# Reshaping a nanobody against ribosomal protein bL21

The surface this nanobody covered on large ribosomal subunit protein bL21, from the Microgenomates group, consisted mostly of strands, with aliphatic side chains and tyrosines beside a short, charged loop.

Target sequence: MKYAVMAISGSQYLVEESKQYTVDRLKAKEGDKLNSNQVLLIVDDKSVKIGQPLVKDAKIEYKVIKHYKGKKLRVFTYKAKSRYRRRIGFRPYLTDIQILKISTATKAKK

Starting nanobody: QVQLVESGGGLVQPGGSLRLSCAASGSNVRTLNMGWYRQAPGKQRELVAHIELGGSTNYADSVKGRFTISRDNAKNTVYLQMNSLKPEDTAVYYCNELYVYLSGPPGKVSGIGYSWGQGTQVTVSS

The predicted pose of the binder on its target:
């Protein structure tokens, strides 16, 4: 089993090849295929590679599936003396991505 | 953060058996893998066995068929059953754990941790 931790859109995600994840909105266009070197960890059946802070020569290829606004969220603030709570609403901007490939530069090459 | 507590080491005769245990404690973490390494005097630390989140195992060639790694997910504990022990198995055995802190939606994490135990001595001698 191969998986990695990648940094994307200001957060970290534990990801596997072929799976989809919802992240904070990315600038890339729907359908774009991108590579990221923001790889903090790669694990496969034969090795564990932990970044310091990044795994050397690692990359993750992913595809941008869609951009959208998420479900409306209600956020409460609590004030003990004057008001029990206050309701605040917002909708996060989100991007779904699909992980295509997790790789390191193995190196037969220079 | 995760602490690892090892037990089960000791002195044993060649051909004997020992079972090592490593209990991990911590909150709001997901274990990715756990493993056993060993370091004999004058040698570098080497992988003995590890077990991944999905249950896949890997063994050093020198221990295949003699050692078995297993995990009890309810106790967050990994075991190393060592059979047919040889003098060359004499070493300090270290448990380790690779883990992440879970945060929010599926896949999102807030950090990576990698912890080692203090080690337990295994001595195989007549």
């Amino acid at each position: 089993m191969k998986y990695a931790v990648m940094a994307i859109s200001g957060s970290q995600y534990l990801v596997e090849e072929s799976k989809q994840y919802t992240v904070d909105r990315l600038k890339a266009k729907e359908g774009d295929k991108l590579n990221s070197n923001q790889v903090l960890l790669i694990v496969d059946d034969k090795s564990v590679k932990i970044g310091q802070p990044l795994v050397k020569d690692a990359k993750i290829e992913y595809k941008v599936i869609k951009h959208y606004k998420g479900k409306k969220l209600r956020v409460f603030t609590y004030k003990a003396k004057s008001r029990y709570r206050r309701r605040i609403g917002f909708r996060p901007y989100l991007t779904d991505i699909q992980i295509l490939k997790i790789s390191t530069a193995t190196k037969a090459k220079k | 953060q995760v602490q690892l507590v090892e037990s089960g080491g000791g002195l044993v005769q060649p051909g004997g058996s020992l079972r090592l245990s490593c209990a991990a404690s911590g909150s709001n973490v997901r274990t990715l893998n756990m493993g056993w390494y060993r370091q004999a005097p004058g040698k570098q630390r080497e992988l003995v066995a590890h077990i991944e989140l999905g249950g896949s195992t890997n063994y050093a060639d020198s221990v295949k068929g003699r050692f078995t790694i297993s995990r009890d997910n309810a106790k967050n504990t990994v075991y190393l059953q060592m059979n047919s022990l040889k003098p060359e198995d004499t070493a300090v055995y270290y448990c380790n754990e690779l883990y992440v802190y879970l945060s929010g939606p599926p896949g999102k994490v807030s950090g990576i941790g990698y912890s080692w135990g203090q080690g337990t001595q295994v001595t195989v001698s007549s």

All structures and binding changes here were computed, not measured. Numbering runs sequentially along each chain, without an antibody scheme. Substituted positions always belong to the binder, whose binding loops are CDR1, CDR2 and CDR3.

## Design 1: E52I, N58G, G107Y

The first substitutions were E to I at position 52, N to G at position 58 and G to Y at position 107. E52 and N58 lay near target D45, while G107 shared a backbone hydrogen bond with target L14. With these changes, affinity was predicted to fall sharply. No reliable pose emerged to explain why, and the starting nanobody remained the current lead.

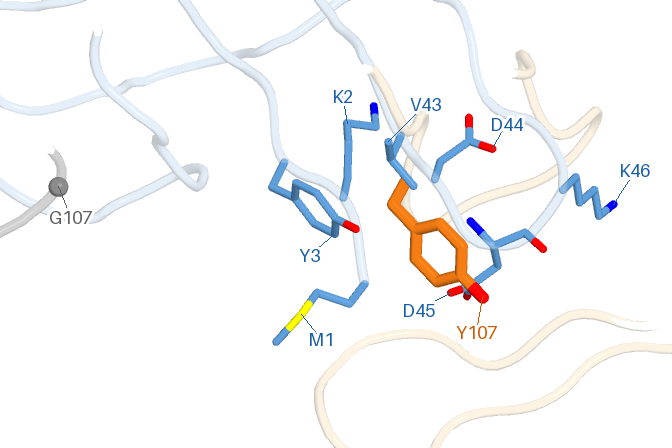
G107Y overlaid on the earlier pose, with the old residue gray, the new one orange and target residues, including Y3 and D45, blue. The close-ups each come from a single predicted structure, whose polar contacts are dashed; only those that persist from model to model count as bonds in the text.

## Design 2: N33R, E52L

This design paired N to R at position 33 with E to L at position 52. N33 had grazed target Y3, V43 and V48, and E52 sat near D45. Scoring placed the pair above the current lead in predicted binding, and both were kept. R33 rested on target V48, and L52 on V43 and D45. Removing repulsion between two acids plausibly helped, though neither substitution was tested alone.

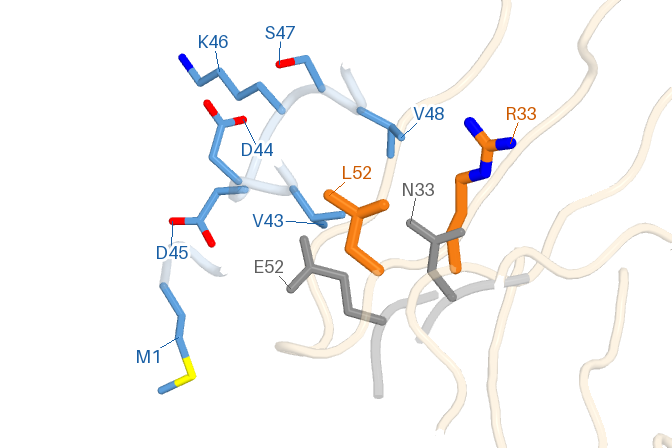
E52L and N33R beside target V43, D45 and V48.

## Design 3: G107F, V109D

Next came G to F at position 107 and V to D at position 109. The old backbones bonded to target L14 and Q12 respectively, and V109 lay against Q12 and Y13. Predicted binding was far worse than the current lead's. There was no dependable pose, but added bulk or charge may have disrupted the backbone pairing.

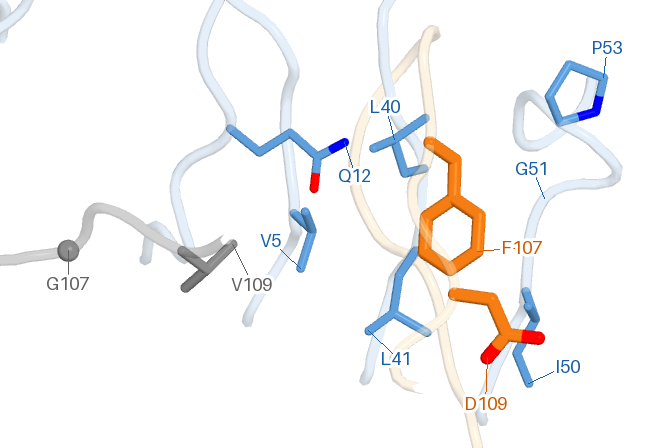
G107F and V109D overlaid on the earlier pose, with target V5, Q12 and L41.

## Design 4: R33P, L52Q, L98I

R to P at position 33, L to Q at position 52 and L to I at position 98 replaced residues touching target V48, V43, D45 and L41. This binder was expected to stick much less well than the current lead. P33 and I98 found hydrophobic partners, but Q52 only skimmed the target. Lost packing there, or proline's backbone constraints, could have been responsible.

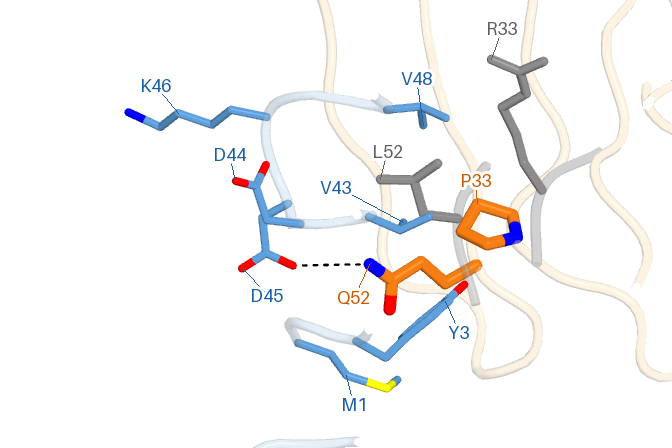
L52Q and R33P near target Y3, V43 and D45.

## Design 5: L53V, V109I

L to V at position 53 altered a contact with target Y3, and V to I at position 109 altered contacts with Q12 and Y13. Affinity was predicted to stay about level, and neither was kept. Both preserved their partners, as conservative swaps often do, and I109 also reached target V5.

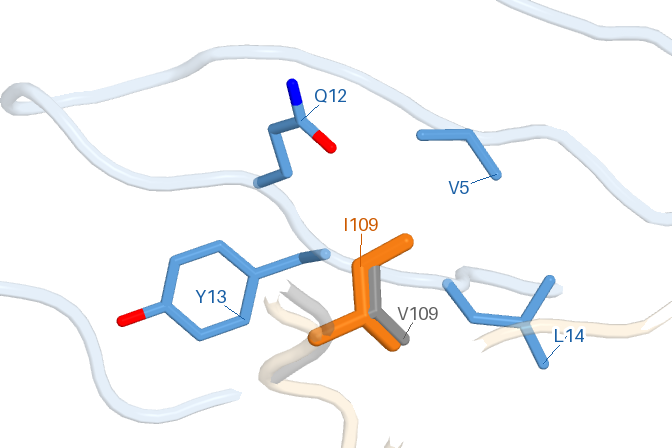
V109I among target V5, Q12 and Y13.

## Design 6: R30S, L52K, G111M

This design combined R to S at position 30, L to K at position 52 and G to M at position 111. R30 and G111 had brushed target L14 and Q12, while L52 pressed against V43 and D45. The prediction put it far below the current lead. S30 and M111 made no lasting contact and K52 merely grazed target K46, suggesting that leucine's packing was missed.

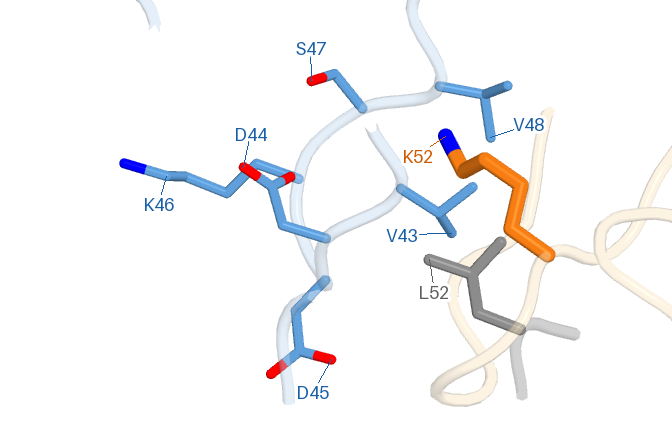
L52K beside target V43, D45 and K46.

## Design 7: L53V, G54F, P105R

The substitutions were L to V at position 53, G to F at position 54 and P to R at position 105. Only L53 had a steady partner, target Y3. Modelled binding was better than the current lead's, and all three were carried forward.

V53 retained target Y3, while F54 spread across M1, K2, Y3, V43 and D44. R105 formed a salt bridge with target D24 and hydrogen bonds to Y13 and the T22 backbone. A broad ring and a long, positive side chain had put two idle positions to work, probably explaining the gain, though their shares were unknown.

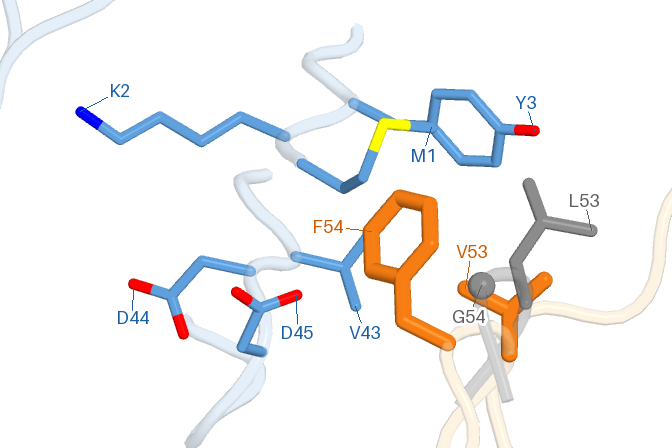
G54F and L53V against target M1, K2, Y3 and V43.

## Design 8: R33Y, F54Y, K108W

R to Y at position 33, F to Y at position 54 and K to W at position 108 changed residues lying on target V48, the patch around Y3, and Y13, respectively. The binder was predicted to hold less well than the current lead. Y33 and W108 kept those partners. Y54 bonded to target E16 but lost K2, V43 and D44, possibly a poor trade.

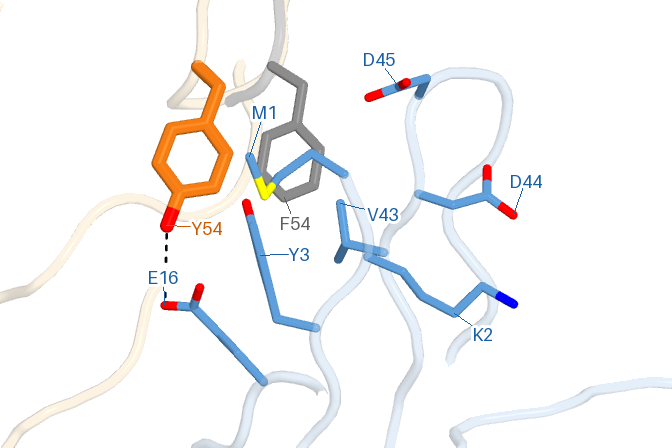
F54Y near target M1, Y3 and E16.

## Design 9: L102V, R105H, G107P

CDR3 received L to V at position 102, R to H at position 105 and G to P at position 107. L102 had no steady partner, R105 engaged target Y13, T22 and D24, and G107 bonded to L14. Affinity was expected to drop steeply. The pose was uncertain, but proline lacks a backbone hydrogen donor and histidine is shorter than arginine and mostly neutral, so either could have hurt.

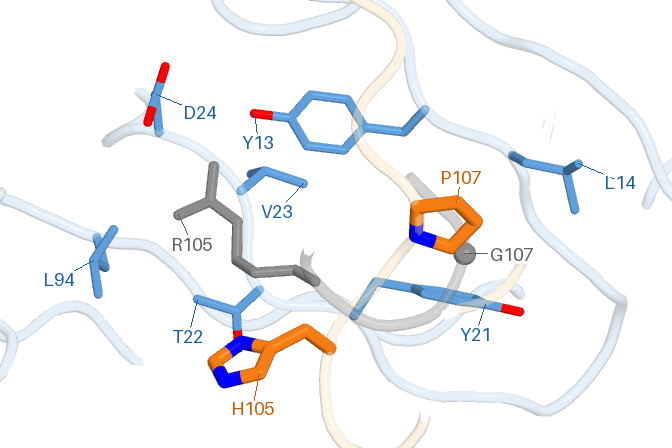
R105H and G107P with target Y13, L14 and D24.

## Design 10: R105H, P106I, K108I

Here R to H at position 105 joined P to I at position 106 and K to I at position 108. All three old residues met target Y13, P106 only lightly, and R105 also held T22 and D24. The calculation ranked this design far below the current lead. No trustworthy pose resulted, though removing two positive charges near an acidic residue was a possible cause.

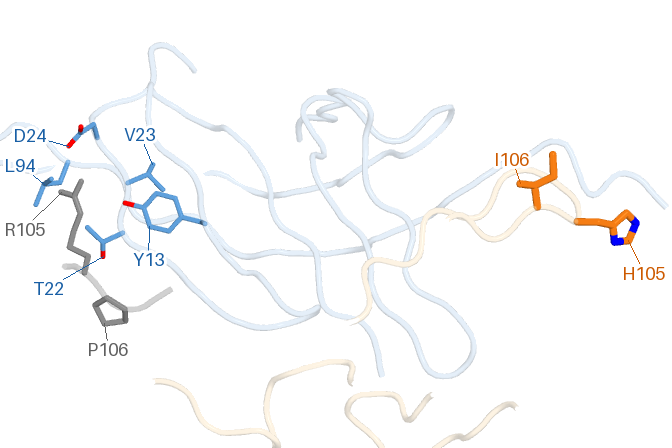
R105H and P106I overlaid on the earlier pose, with target Y13, T22 and D24.

## Design 11: R33Y, L98I, P106H

This design made R to Y at position 33, L to I at position 98 and P to H at position 106. R33 had touched target V48, L98 touched V48 and I50, and P106 grazed Y13 and Y21. Predicted binding was on par with the current lead, which stayed. Y33 and I98 kept their partners, and H106 settled against target Y21 with no evident net benefit.

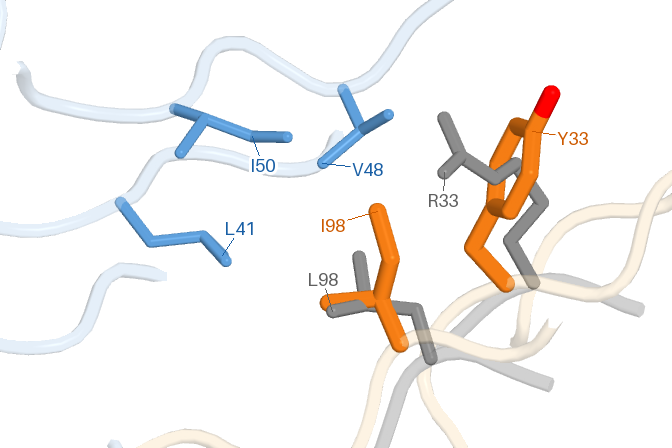
L98I and R33Y beside target L41, V48 and I50.

## Design 12: R30Y, R33I, F54R

Next were R to Y at position 30, R to I at position 33 and F to R at position 54. R30 had bonded to target Y3, R33 touched V48, and F54 covered the Y3 patch. This binder was modelled as sticking less well than the current lead. R54 gained a salt bridge to target E16, apparently too little to offset reduced packing and the lost Y3 bond.

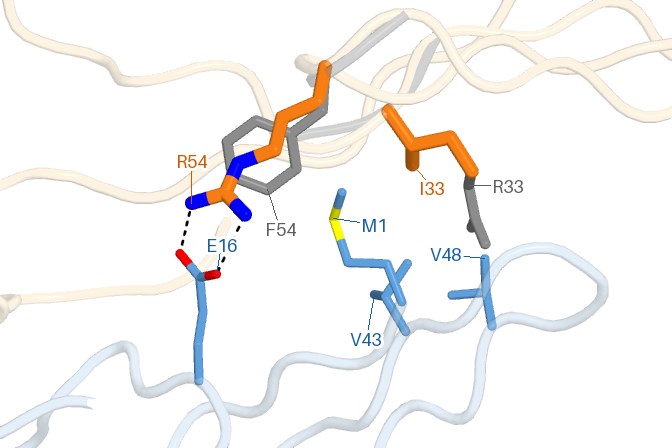
F54R and R33I near target M1, E16 and V48, with the old binder overlaid on the new pose.

## Design 13: R33W, V53M

R to W at position 33 and V to M at position 53 replaced contacts with target V48 and Y3. Affinity was predicted to decrease. Both kept their partners, but binder F54 lost target K2 and V43, so the bulkier side chains may have nudged CDR2 aside.

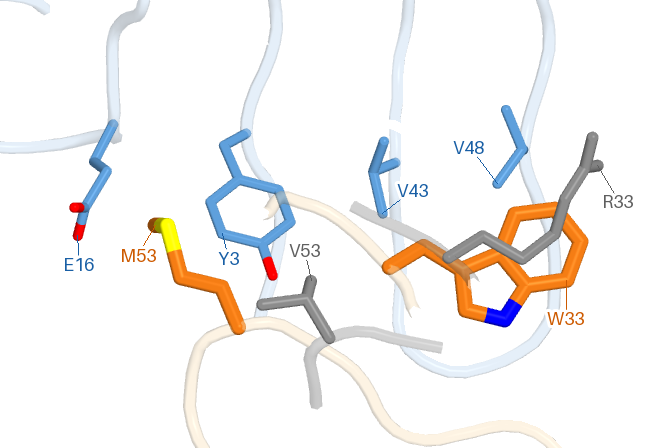
V53M and R33W near target Y3, V43 and V48.

## Design 14: L32K, F54D, L102V

The substitutions were L to K at position 32, F to D at position 54 and L to V at position 102. L32 had rested on target L41 and V43, F54 covered the Y3 patch, and L102 was unengaged. Computed binding landed far below the current lead's. The pose shifted, with K32 disengaged and D54 scarcely reaching target M1. Charges probably suited this largely hydrophobic surface poorly.

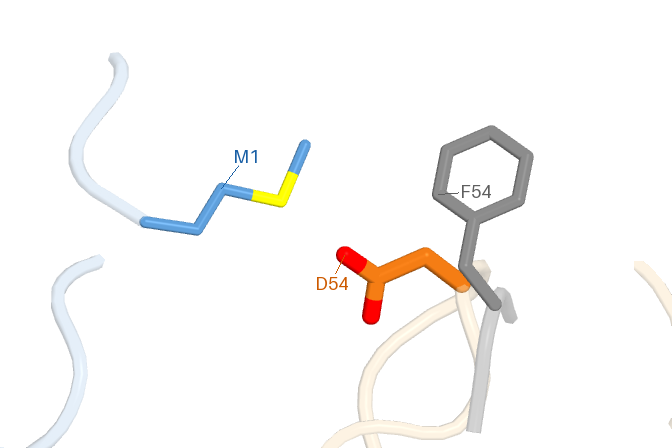
F54D near target M1, with the old binder overlaid on the new pose.

## Design 15: L52G, F54Y, L98M

This design tried L to G at position 52, F to Y at position 54 and L to M at position 98. L52 had touched target K46 and S47, F54 the Y3 patch, and L98 both V48 and I50. Predicted binding was worse than the current lead's. Y54 kept the whole patch this time, so reduced packing by G52 and M98 seemed the likelier cause.

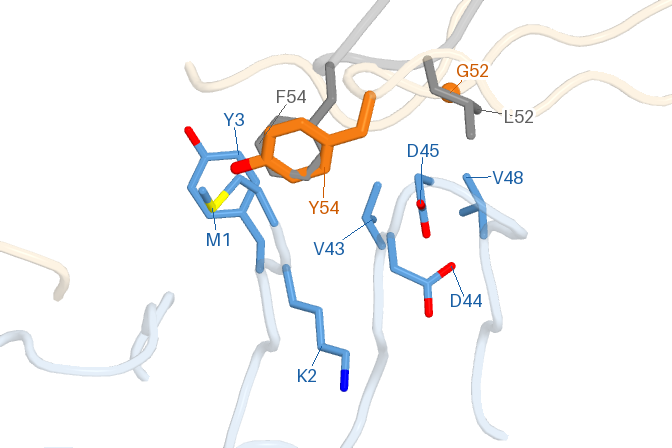
F54Y and L52G beside target Y3, D45 and V48.

## Design 16: M34R, V109I, Y114E

M to R at position 34 came with V to I at position 109 and Y to E at position 114. Only V109 had steady contacts, with target Q12, Y13 and L14. The binder was predicted to stick better than the current lead, and all three were kept. I109 reached target V5, while R34 and E114 had no steady partners. Because I109 also reached V5 in design 5 without a net gain, the contacts left this improvement unexplained.

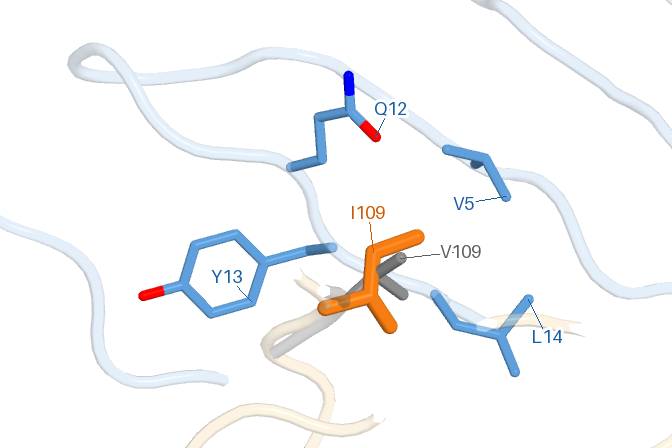
V109I with target V5, Q12, Y13 and L14.

## Design 17: L52G, P106G, K108D

Next came L to G at position 52, P to G at position 106 and K to D at position 108. L52 had met target K46 and S47, P106 brushed Y13 and Y21, and K108 lay on Y13. Affinity was expected to fall sharply. With no reliable pose, lost packing and floppier loops were only possible explanations.

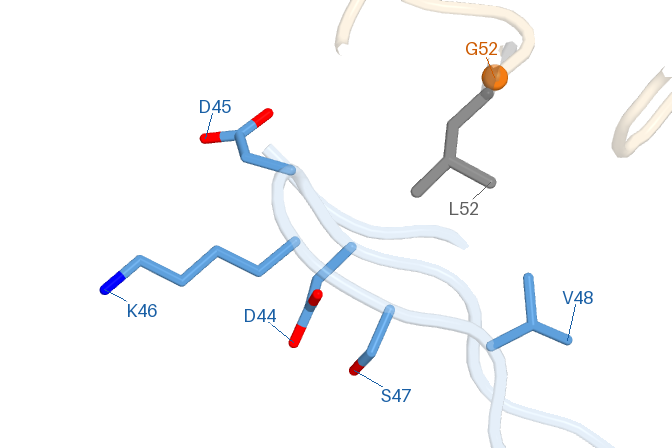
L52G overlaid on the earlier pose, near target K46 and S47.

## Design 18: L52K, N58E, G107M

This design combined L to K at position 52, N to E at position 58 and G to M at position 107. L52 had touched target K46 and S47, N58 was unengaged, and G107 bonded to L14. The prediction placed it far below the current lead. M107 kept that bond and K52 bonded to target D45, but binder V53, F54 and S56 each lost a contact, suggesting a less well seated CDR2.

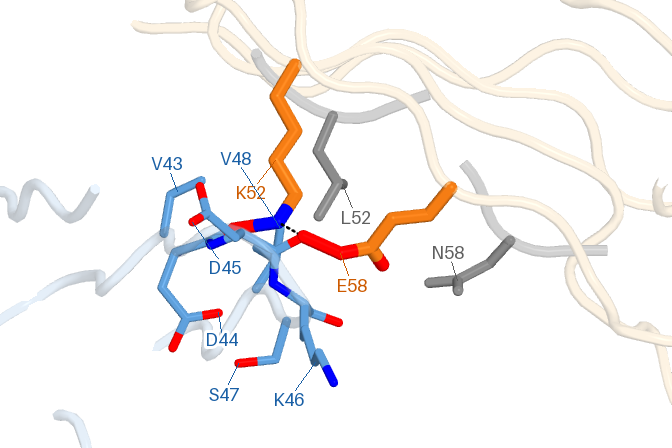
L52K and N58E beside target D45 and K46.

## What the target asked of a binder

Design 16 was the best overall, with a confidently modelled interface and far better predicted binding than the start. It accumulated the substitutions of designs 2, 7 and 16.

Final nanobody: QVQLVESGGGLVQPGGSLRLSCAASGSNVRTLRRGWYRQAPGKQRELVAHILVFGSTNYADSVKGRFTISRDNAKNTVYLQMNSLKPEDTAVYYCNELYVYLSGRPGKISGIGESWGQGTQVTVSS

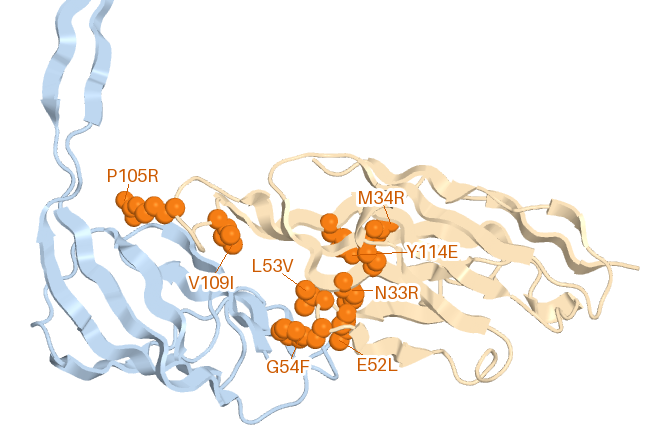
The final complex, with the target pale blue, the binder pale orange and side chains that differ from the start as orange spheres.

The predictions favored a hydrophobic CDR2: leucine at binder position 52 against the target's K46 and S47, a compact aliphatic residue at 53, and phenylalanine at 54 across target M1, K2 and Y3. Binder L32, L98 and I112 covered nonpolar surface formed by target V5, L14, L41 and I50.

In CDR3, they favored arginine at 105 facing target D24, glycine at 107 and valine or isoleucine at 109 pairing with the target backbone, and lysine at 108 along target Y13.

They disfavored designs that put charge at binder positions 32, 52, 54 or 109, trimmed L52 to glycine, or replaced G107. Since substitutions always came in groups, each of these preferences remained an inference.